How do you hold on to a surface that mixes exposed backbone, charges of both signs and a pocket lined with aromatic and polar groups? That is the problem posed by this site on the (S)-ureidoglycine aminohydrolase cupin domain-containing protein from Pseudomonadota. All structures and outcomes here are computed predictions, untested by experiment.

The target sequence: MKHDQSRLVRIDPGPLKHPVPGKPRRPISGDAAFRTETAFEGLAGKAEAGVWESTAGSFQANTTGYVEFGHIVEGAARLVDPDGTVHELVPGSSFVMPEGYTGRWEVDQFVKKIYFISRQG

The starting minibinder, 85 residues long: NEINMDENVKKLLKKDRKLTREMIQKVYAAGEGANLAKILKKVAKENGISSKEAKKIAKEIIKASKGDSKAAYEILYSFYPGPSQ

This is the structural model for those sequences.
Amino acid sequence: MKHDQSRLVRIDPGPLKHPVPGKPRRPISGDAAFRTETAFEGLAGKAEAGVWESTAGSFQANTTGYVEFGHIVEGAARLVDPDGTVHELVPGSSFVMPEGYTGRWEVDQFVKKIYFISRQG
Amino acid sequence: NEINMDENVKKLLKKDRKLTREMIQKVYAAGEGANLAKILKKVAKENGISSKEAKKIAKEIIKASKGDSKAAYEILYSFYPGPSQ
Repeated sequence: MKHDQSRLVRIDPGPLKHPVPGKPRRPISGDAAFRTETAFEGLAGKAEAGVWESTAGSFQANTTGYVEFGHIVEGAARLVDPDGTVHELVPGSSFVMPEGYTGRWEVDQFVKKIYFISRQG
Repeated sequence: NEINMDENVKKLLKKDRKLTREMIQKVYAAGEGANLAKILKKVAKENGISSKEAKKIAKEIIKASKGDSKAAYEILYSFYPGPSQ
């Protein structure tokens, strides 16, 4: 079976075309609504890239089993570490959530990021 | 989170992310009153699953959701962790 491994996959941060609707698994407050569009999956599901959006709300981050790179393209949010350190994220901000990160997201209105995930298994 | 579903079907839904994502999208888009059996079987077959196995997967999801489209979405979504969660 041939694989189309020679084609670049672009991640378009514009209006989402076929988003997966979602909500936080560990909400803290508010009614955040997620929209996630997966642009790429590879390495038998260990690699994933795409676009994620959230409306207003606060919810726990949990990266058990994976590492996440994120880059904010629109809106704003805070990521708060377990020790209380606050990271303000604005368009252009990049971050890595190490495997097992358990901080929290705080979204006042809206945030949109591009992301890459590397899963352990 | 205990879901009354065949263990092999649960393992498949966790492992085959494309399958599970497409089921979520189609169930959500179809909304209330959708023909879940038709939708789920079609998505499974489009993902290379035999007609016999597609029927089993659809039956398991419908059993777990008691035939309710919103419940089916919630069950499928529980097997599909997104970024940052």

In the starting model, binder helix 2 pairs R17 and R21 with target glutamates and lays Q25 and Y28 along target V20 and P21. Helix 5 sets Y73, E74 and Y77 against the target stretch from P21 to R25. The binder's tail, P83 to Q85, reaches the pocket around target F34, W52 and K113. Each round starts from the current lead, the best design so far.

With K18A/R21M/Y77R/G82S in place, the binder is predicted to bind far worse. The variant has no reliable placement, so only the old contacts can guide us. Binder R21 forms a salt bridge with target E41, and Y77 lies against target G22 and hydrogen bonds to the K23 backbone. Losing either could hurt, but this round cannot separate the substitutions.

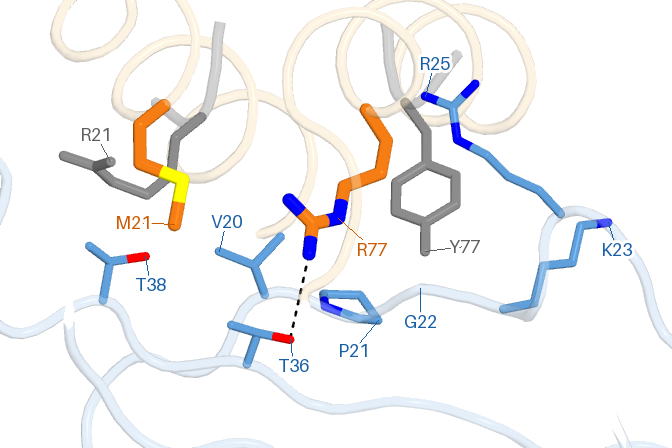
Y77R and R21M near target V20, G22, K23 and T38, with old side chains gray, new ones orange and target residues blue. In every panel, a dashed line is a polar contact in that particular model; the text follows the consensus of the predictions, so the two can differ.

Consider I3A/Q25K/G82Y/S84E, which is computed to worsen binding. Again the pose is uncertain. In the lead, binder S84 hydrogen bonds to target E68 and K113, so a glutamate there might crowd the pocket and repel E68. The binder also gives up the Q25 amide that bonds to the backbone of target H18.

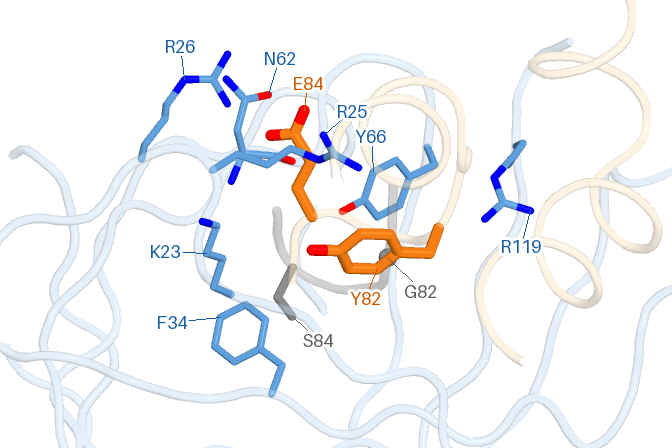
S84E and G82Y laid onto the earlier pose, with target R25, F34 and Y66.

The S84N variant is modelled as associating less readily than the current lead. Asparagine keeps the hydrogen bond to target K113 and touches target F34, W52 and W105, but serine's bonds to target Y66 and E68 disappear. So does the backbone bond from binder Q85 to target Y66. In this background, the added aromatic contact apparently fails to repay those losses.

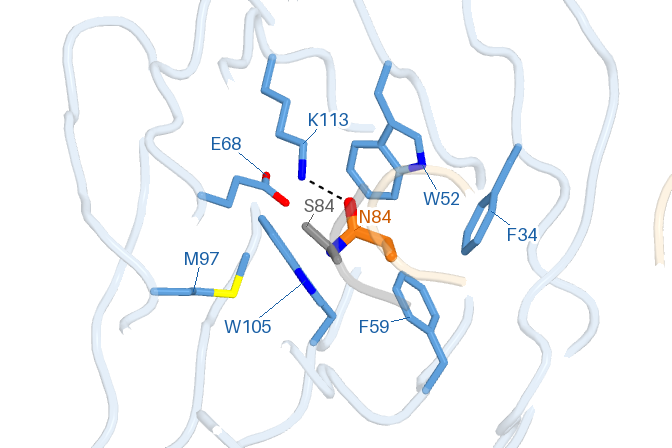
S84N among target F34, W52, E68, W105 and K113.

R17L/E74F/S78H/Q85K is expected to leave the binder far less able to bind, and it yields no trustworthy pose. Binder R17 normally pairs with target E41 and E48, and binder E74 with target K23. Hydrophobic replacements cannot make those salt bridges, though the other substitutions may share the blame.

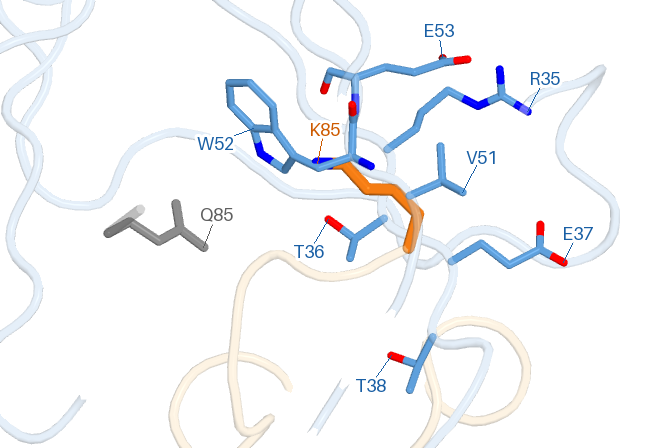
Q85K overlaid on the earlier pose, near target T36, T38 and W52.

With R17H/Q25L/G82W/S84W, predicted binding is worse. The polar side chains of binder R17, Q25 and S84 are replaced, and bulky indoles enter the tail where glycine and serine stood. Crowding is a reasonable guess, but there is no dependable structure to check it against.

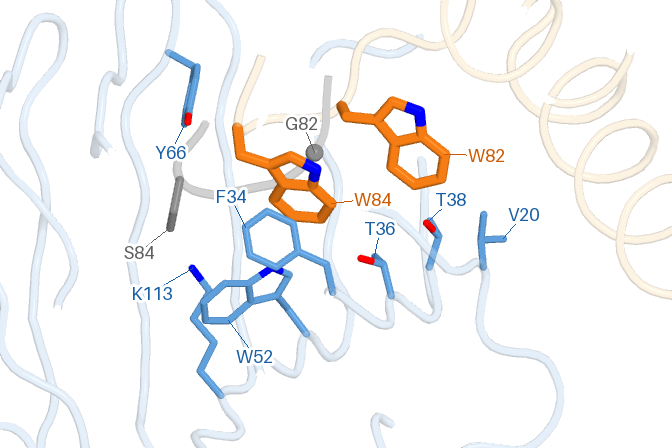
S84W and G82W with target F34, W52, Y66 and K113.

Take R17Q alone, which weakens binding in the model. Neutral glutamine loses the salt bridges to target E41 and E48 and only grazes target R119, while binder Q25 lets go of the target H18 backbone. Removing a positive charge beside target R119 seems insufficient compensation.

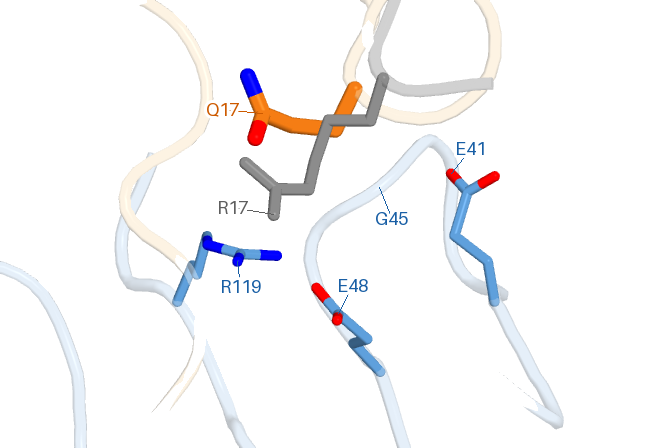
R17Q beside target E41, E48 and R119.

The K14L/R17Q/M23L/P81R variant is predicted to associate more readily, and it becomes the current lead. Binder R81 makes a backbone hydrogen bond to target R119, which proline only brushed, and Q17 rests against the same residue. Neither leucine makes steady target contact. Binder K18 and R21 settle against target E41, while the salt bridge from binder E74 to target K23 is among the contacts lost. Since R17Q alone is unfavorable, the other substitutions presumably offset it. A tail freed from proline's constraint is one plausible reason, but P81R is not isolated here.

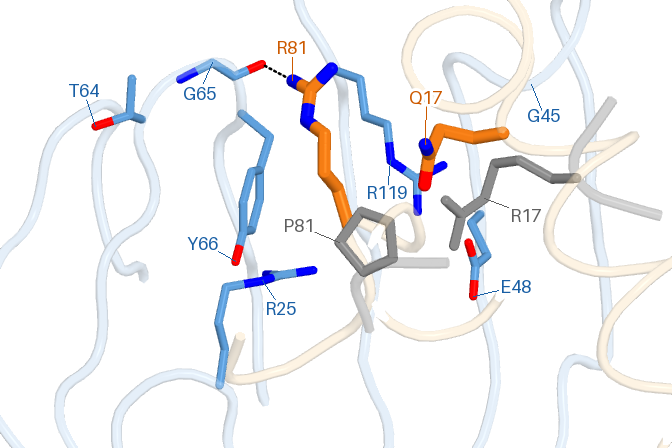
R17Q and P81R with target R25, E48, Y66 and R119.

K18L/R21A/Y28A/P83I is computed to leave this new lead far less able to bind, with no well-defined pose. It replaces helix 2 side chains that lean on target E41, T38 and P21. It also removes binder P83, whose compact ring nestles among target T36, W52, Y115 and I117, so separate parts of the interface are probably disturbed together.

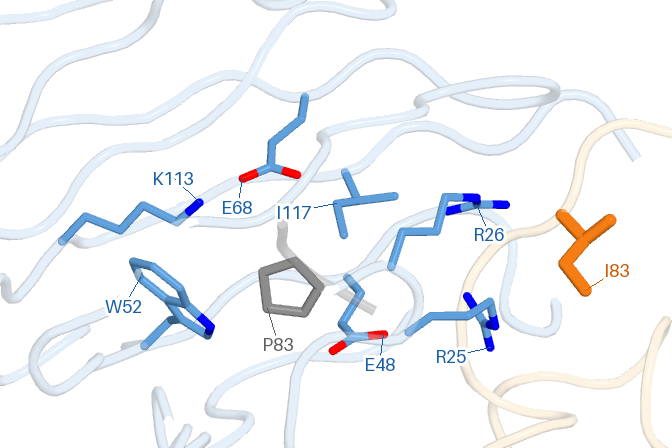
P83I laid onto the earlier pose, with target W52, E68, K113 and I117.

With Y77L/R81P in place, the binder is expected to bind worse. Leucine still covers target G22, but restoring proline costs the backbone bond to target R119. Binder helix 2 trades contacts with target E41 and R119 for others at H18 and V20. This fits a useful role for binder R81, although the smaller side chain at 77 may also matter.

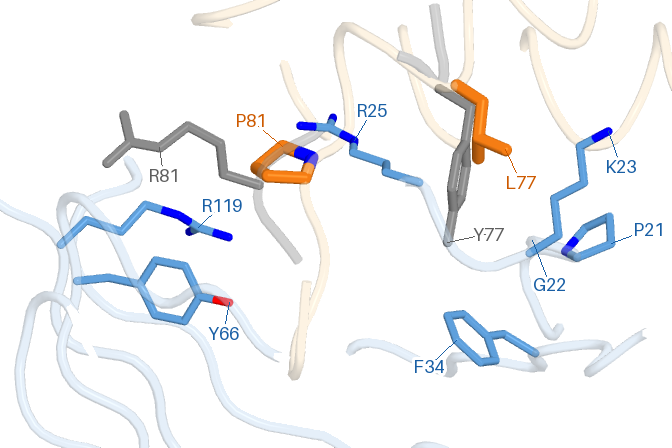
Y77L and R81P near target G22, R25 and R119.

Consider S78E/P83Y, which lowers predicted binding. The tyrosine makes extensive pocket contacts, including hydrogen bonds to target E68 and K113. However, the pose shifts, and binder position 78 loses its backbone bond to target R25. A residue can look well connected while the complex as a whole fares worse.

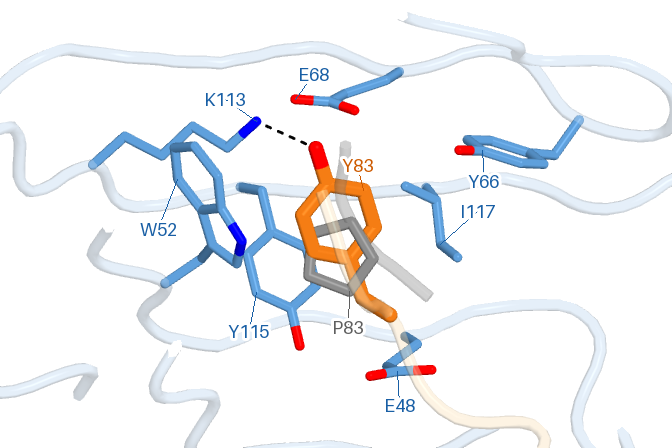
P83Y among target W52, E68, K113, Y115 and I117.

The Y77V variant is modelled as associating far less readily than the current lead. Tyrosine lies against target G22, whereas valine finds no steady contact, and binder Q85 loses its bond to the target K23 backbone. Glycine leaves backbone exposed for a broad ring to cover, and short, branched valine probably cannot reach it.

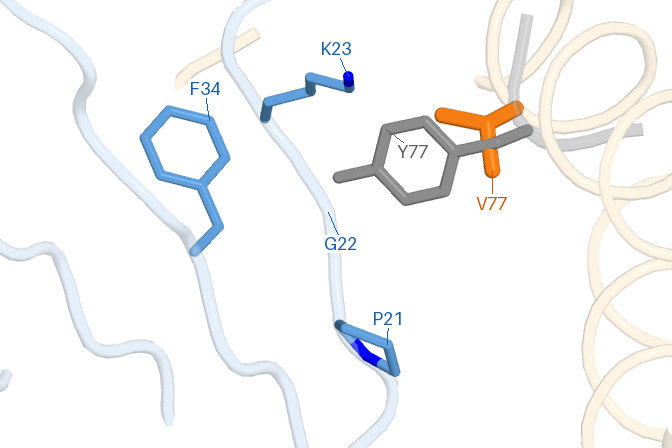
Y77V beside target P21, G22 and K23.

Y73R is predicted to leave the binder about as able to bind, so the lead stays. Tyrosine touches target V20 and P21 and hydrogen bonds to the P21 backbone, while arginine has no lasting partner. Those contacts appear dispensable, in contrast to the one made by binder Y77 a helical turn away.

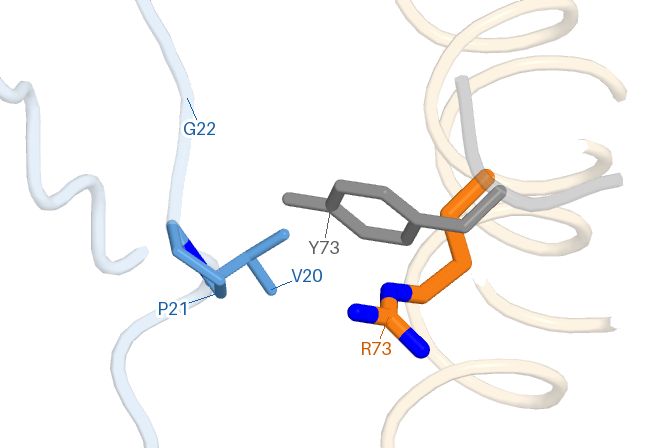
Y73R near target V20, P21 and G22.

With Q85W in place, computed binding is better, and the substitution is carried forward. Glutamine's hydrogen bonds to target K23, R25 and R26 give way to an indole lying against target F34 and F59. Burying that aromatic surface plausibly explains the gain. Binder helix 2 also adjusts, bringing I24 against target V20 and P21 while easing away from target R119.

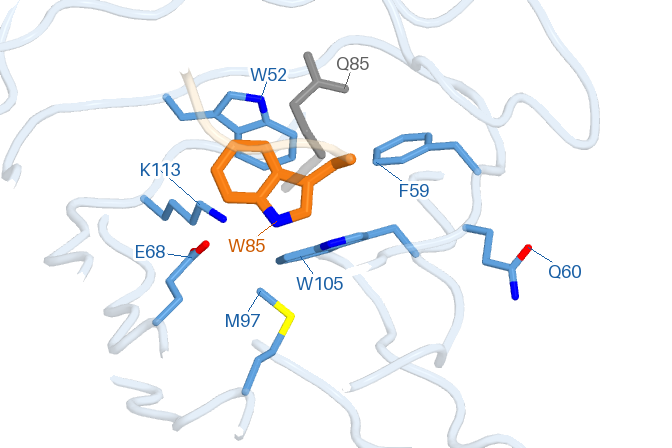
Q85W with target W52, F59 and W105.

Now take R81A, which greatly worsens modelled binding. In this lead, arginine only skims target E48, R119 and G121, whereas alanine touches target Y66 and makes a backbone bond to R119. Binder W85 does lose contact with target F34, but the contacts do not explain so large a drop.

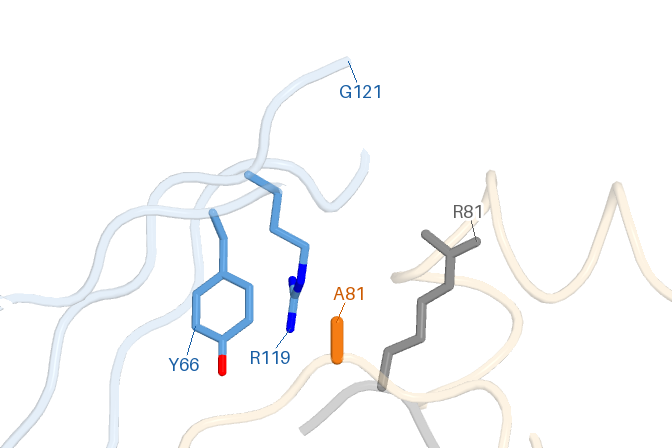
R81A near target Y66, R119 and G121.

The Y73W/R81W/S84Q/W85D variant is expected to associate less readily than the current lead. Binder W73 keeps the bond to target P21, W81 bonds through its backbone to target R119, and D85 forms a salt bridge with target R25. Against that, the tail loses serine's bonds to target N62 and Y66 and tryptophan's contact with target F34 and F59, although binder Q84 now touches F34. The tail losses may outweigh the gains.

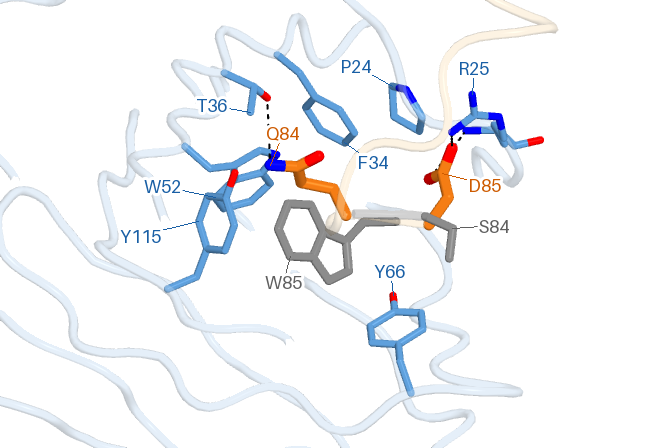
W85D and S84Q with target R25, F34 and Y66.

R21A/Q25H/P83L/W85S is predicted to leave the binder far less able to bind, and it cannot be placed with confidence. Gone are the arginine paired with target E41, the glutamine bonded to target H18, and the proline and tryptophan in the pocket. No single loss can be held responsible.

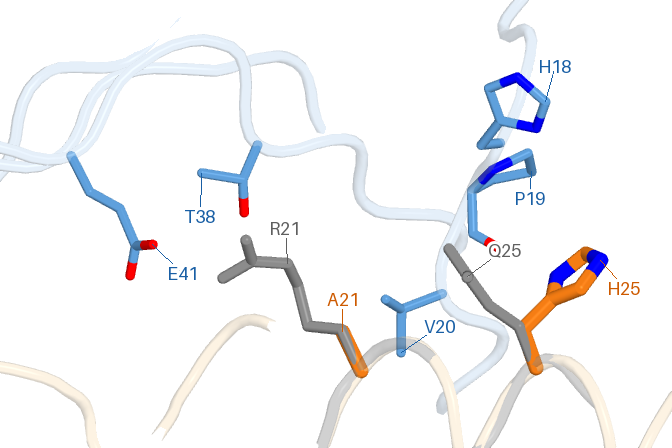
Q25H and R21A overlaid on the earlier pose, with target H18, V20, T38 and E41.

With S84N/W85Q in place, the binder is predicted to bind better and becomes the lead. Binder N84 exchanges serine's bonds to target N62 and Y66 for bonds to target W52 and K113, while sitting against F34 and W52. Position 85 leaves target F34 and F59, and its glutamine hydrogen bonds to target R25 and R26. This restores the pre-tryptophan lead with only S84N added, so a substitution that hurt the starting design seems to help in the K14L/R17Q/M23L/P81R background.

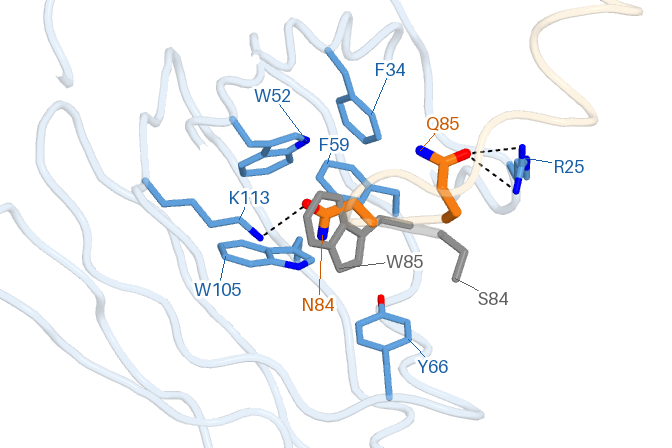
W85Q and S84N, with the old binder laid onto the new pose, near target R25, F34, W52 and K113.

That design is the overall best. It carries K14L/R17Q/M23L/P81R/S84N, has a confidently modelled interface and is predicted to bind far better than the start.

Its sequence: NEINMDENVKKLLLKDQKLTRELIQKVYAAGEGANLAKILKKVAKENGISSKEAKKIAKEIIKASKGDSKAAYEILYSFYRGPNQ

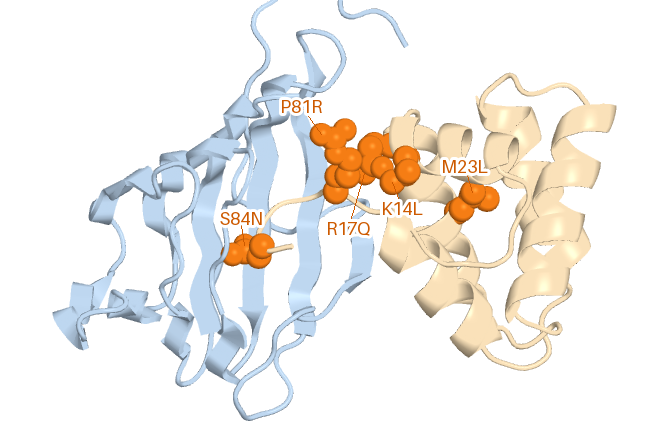
The whole final complex, with the target pale blue, the binder pale orange and side chains that differ from the start as orange spheres.

The predictions favor a binder that covers the target stretch from H18 to R26 with its helices and feeds its tail into the pocket. On helix 2, that means R21 paired with target E41, I24 and Y28 over target V20 and P21, and Q25 bonded to target backbone, though none of these is tested alone. On helix 5, the evidence for tyrosine at 77 is strong, while position 73 tolerates arginine.

In the binder's tail, the predictions favor arginine at 81, for reasons the contacts leave unclear, and retain proline at 83. Position 84 suits a small polar side chain, with the choice of serine or asparagine depending on context. Position 85 can use tryptophan against target F34 and F59 alongside S84, or glutamine against target R25 and R26 alongside N84, the preferred pairing. Avoid valine at 77 and alanine at 81, and be wary of bulky residues at 82 to 84 or of stripping helix and tail contacts together.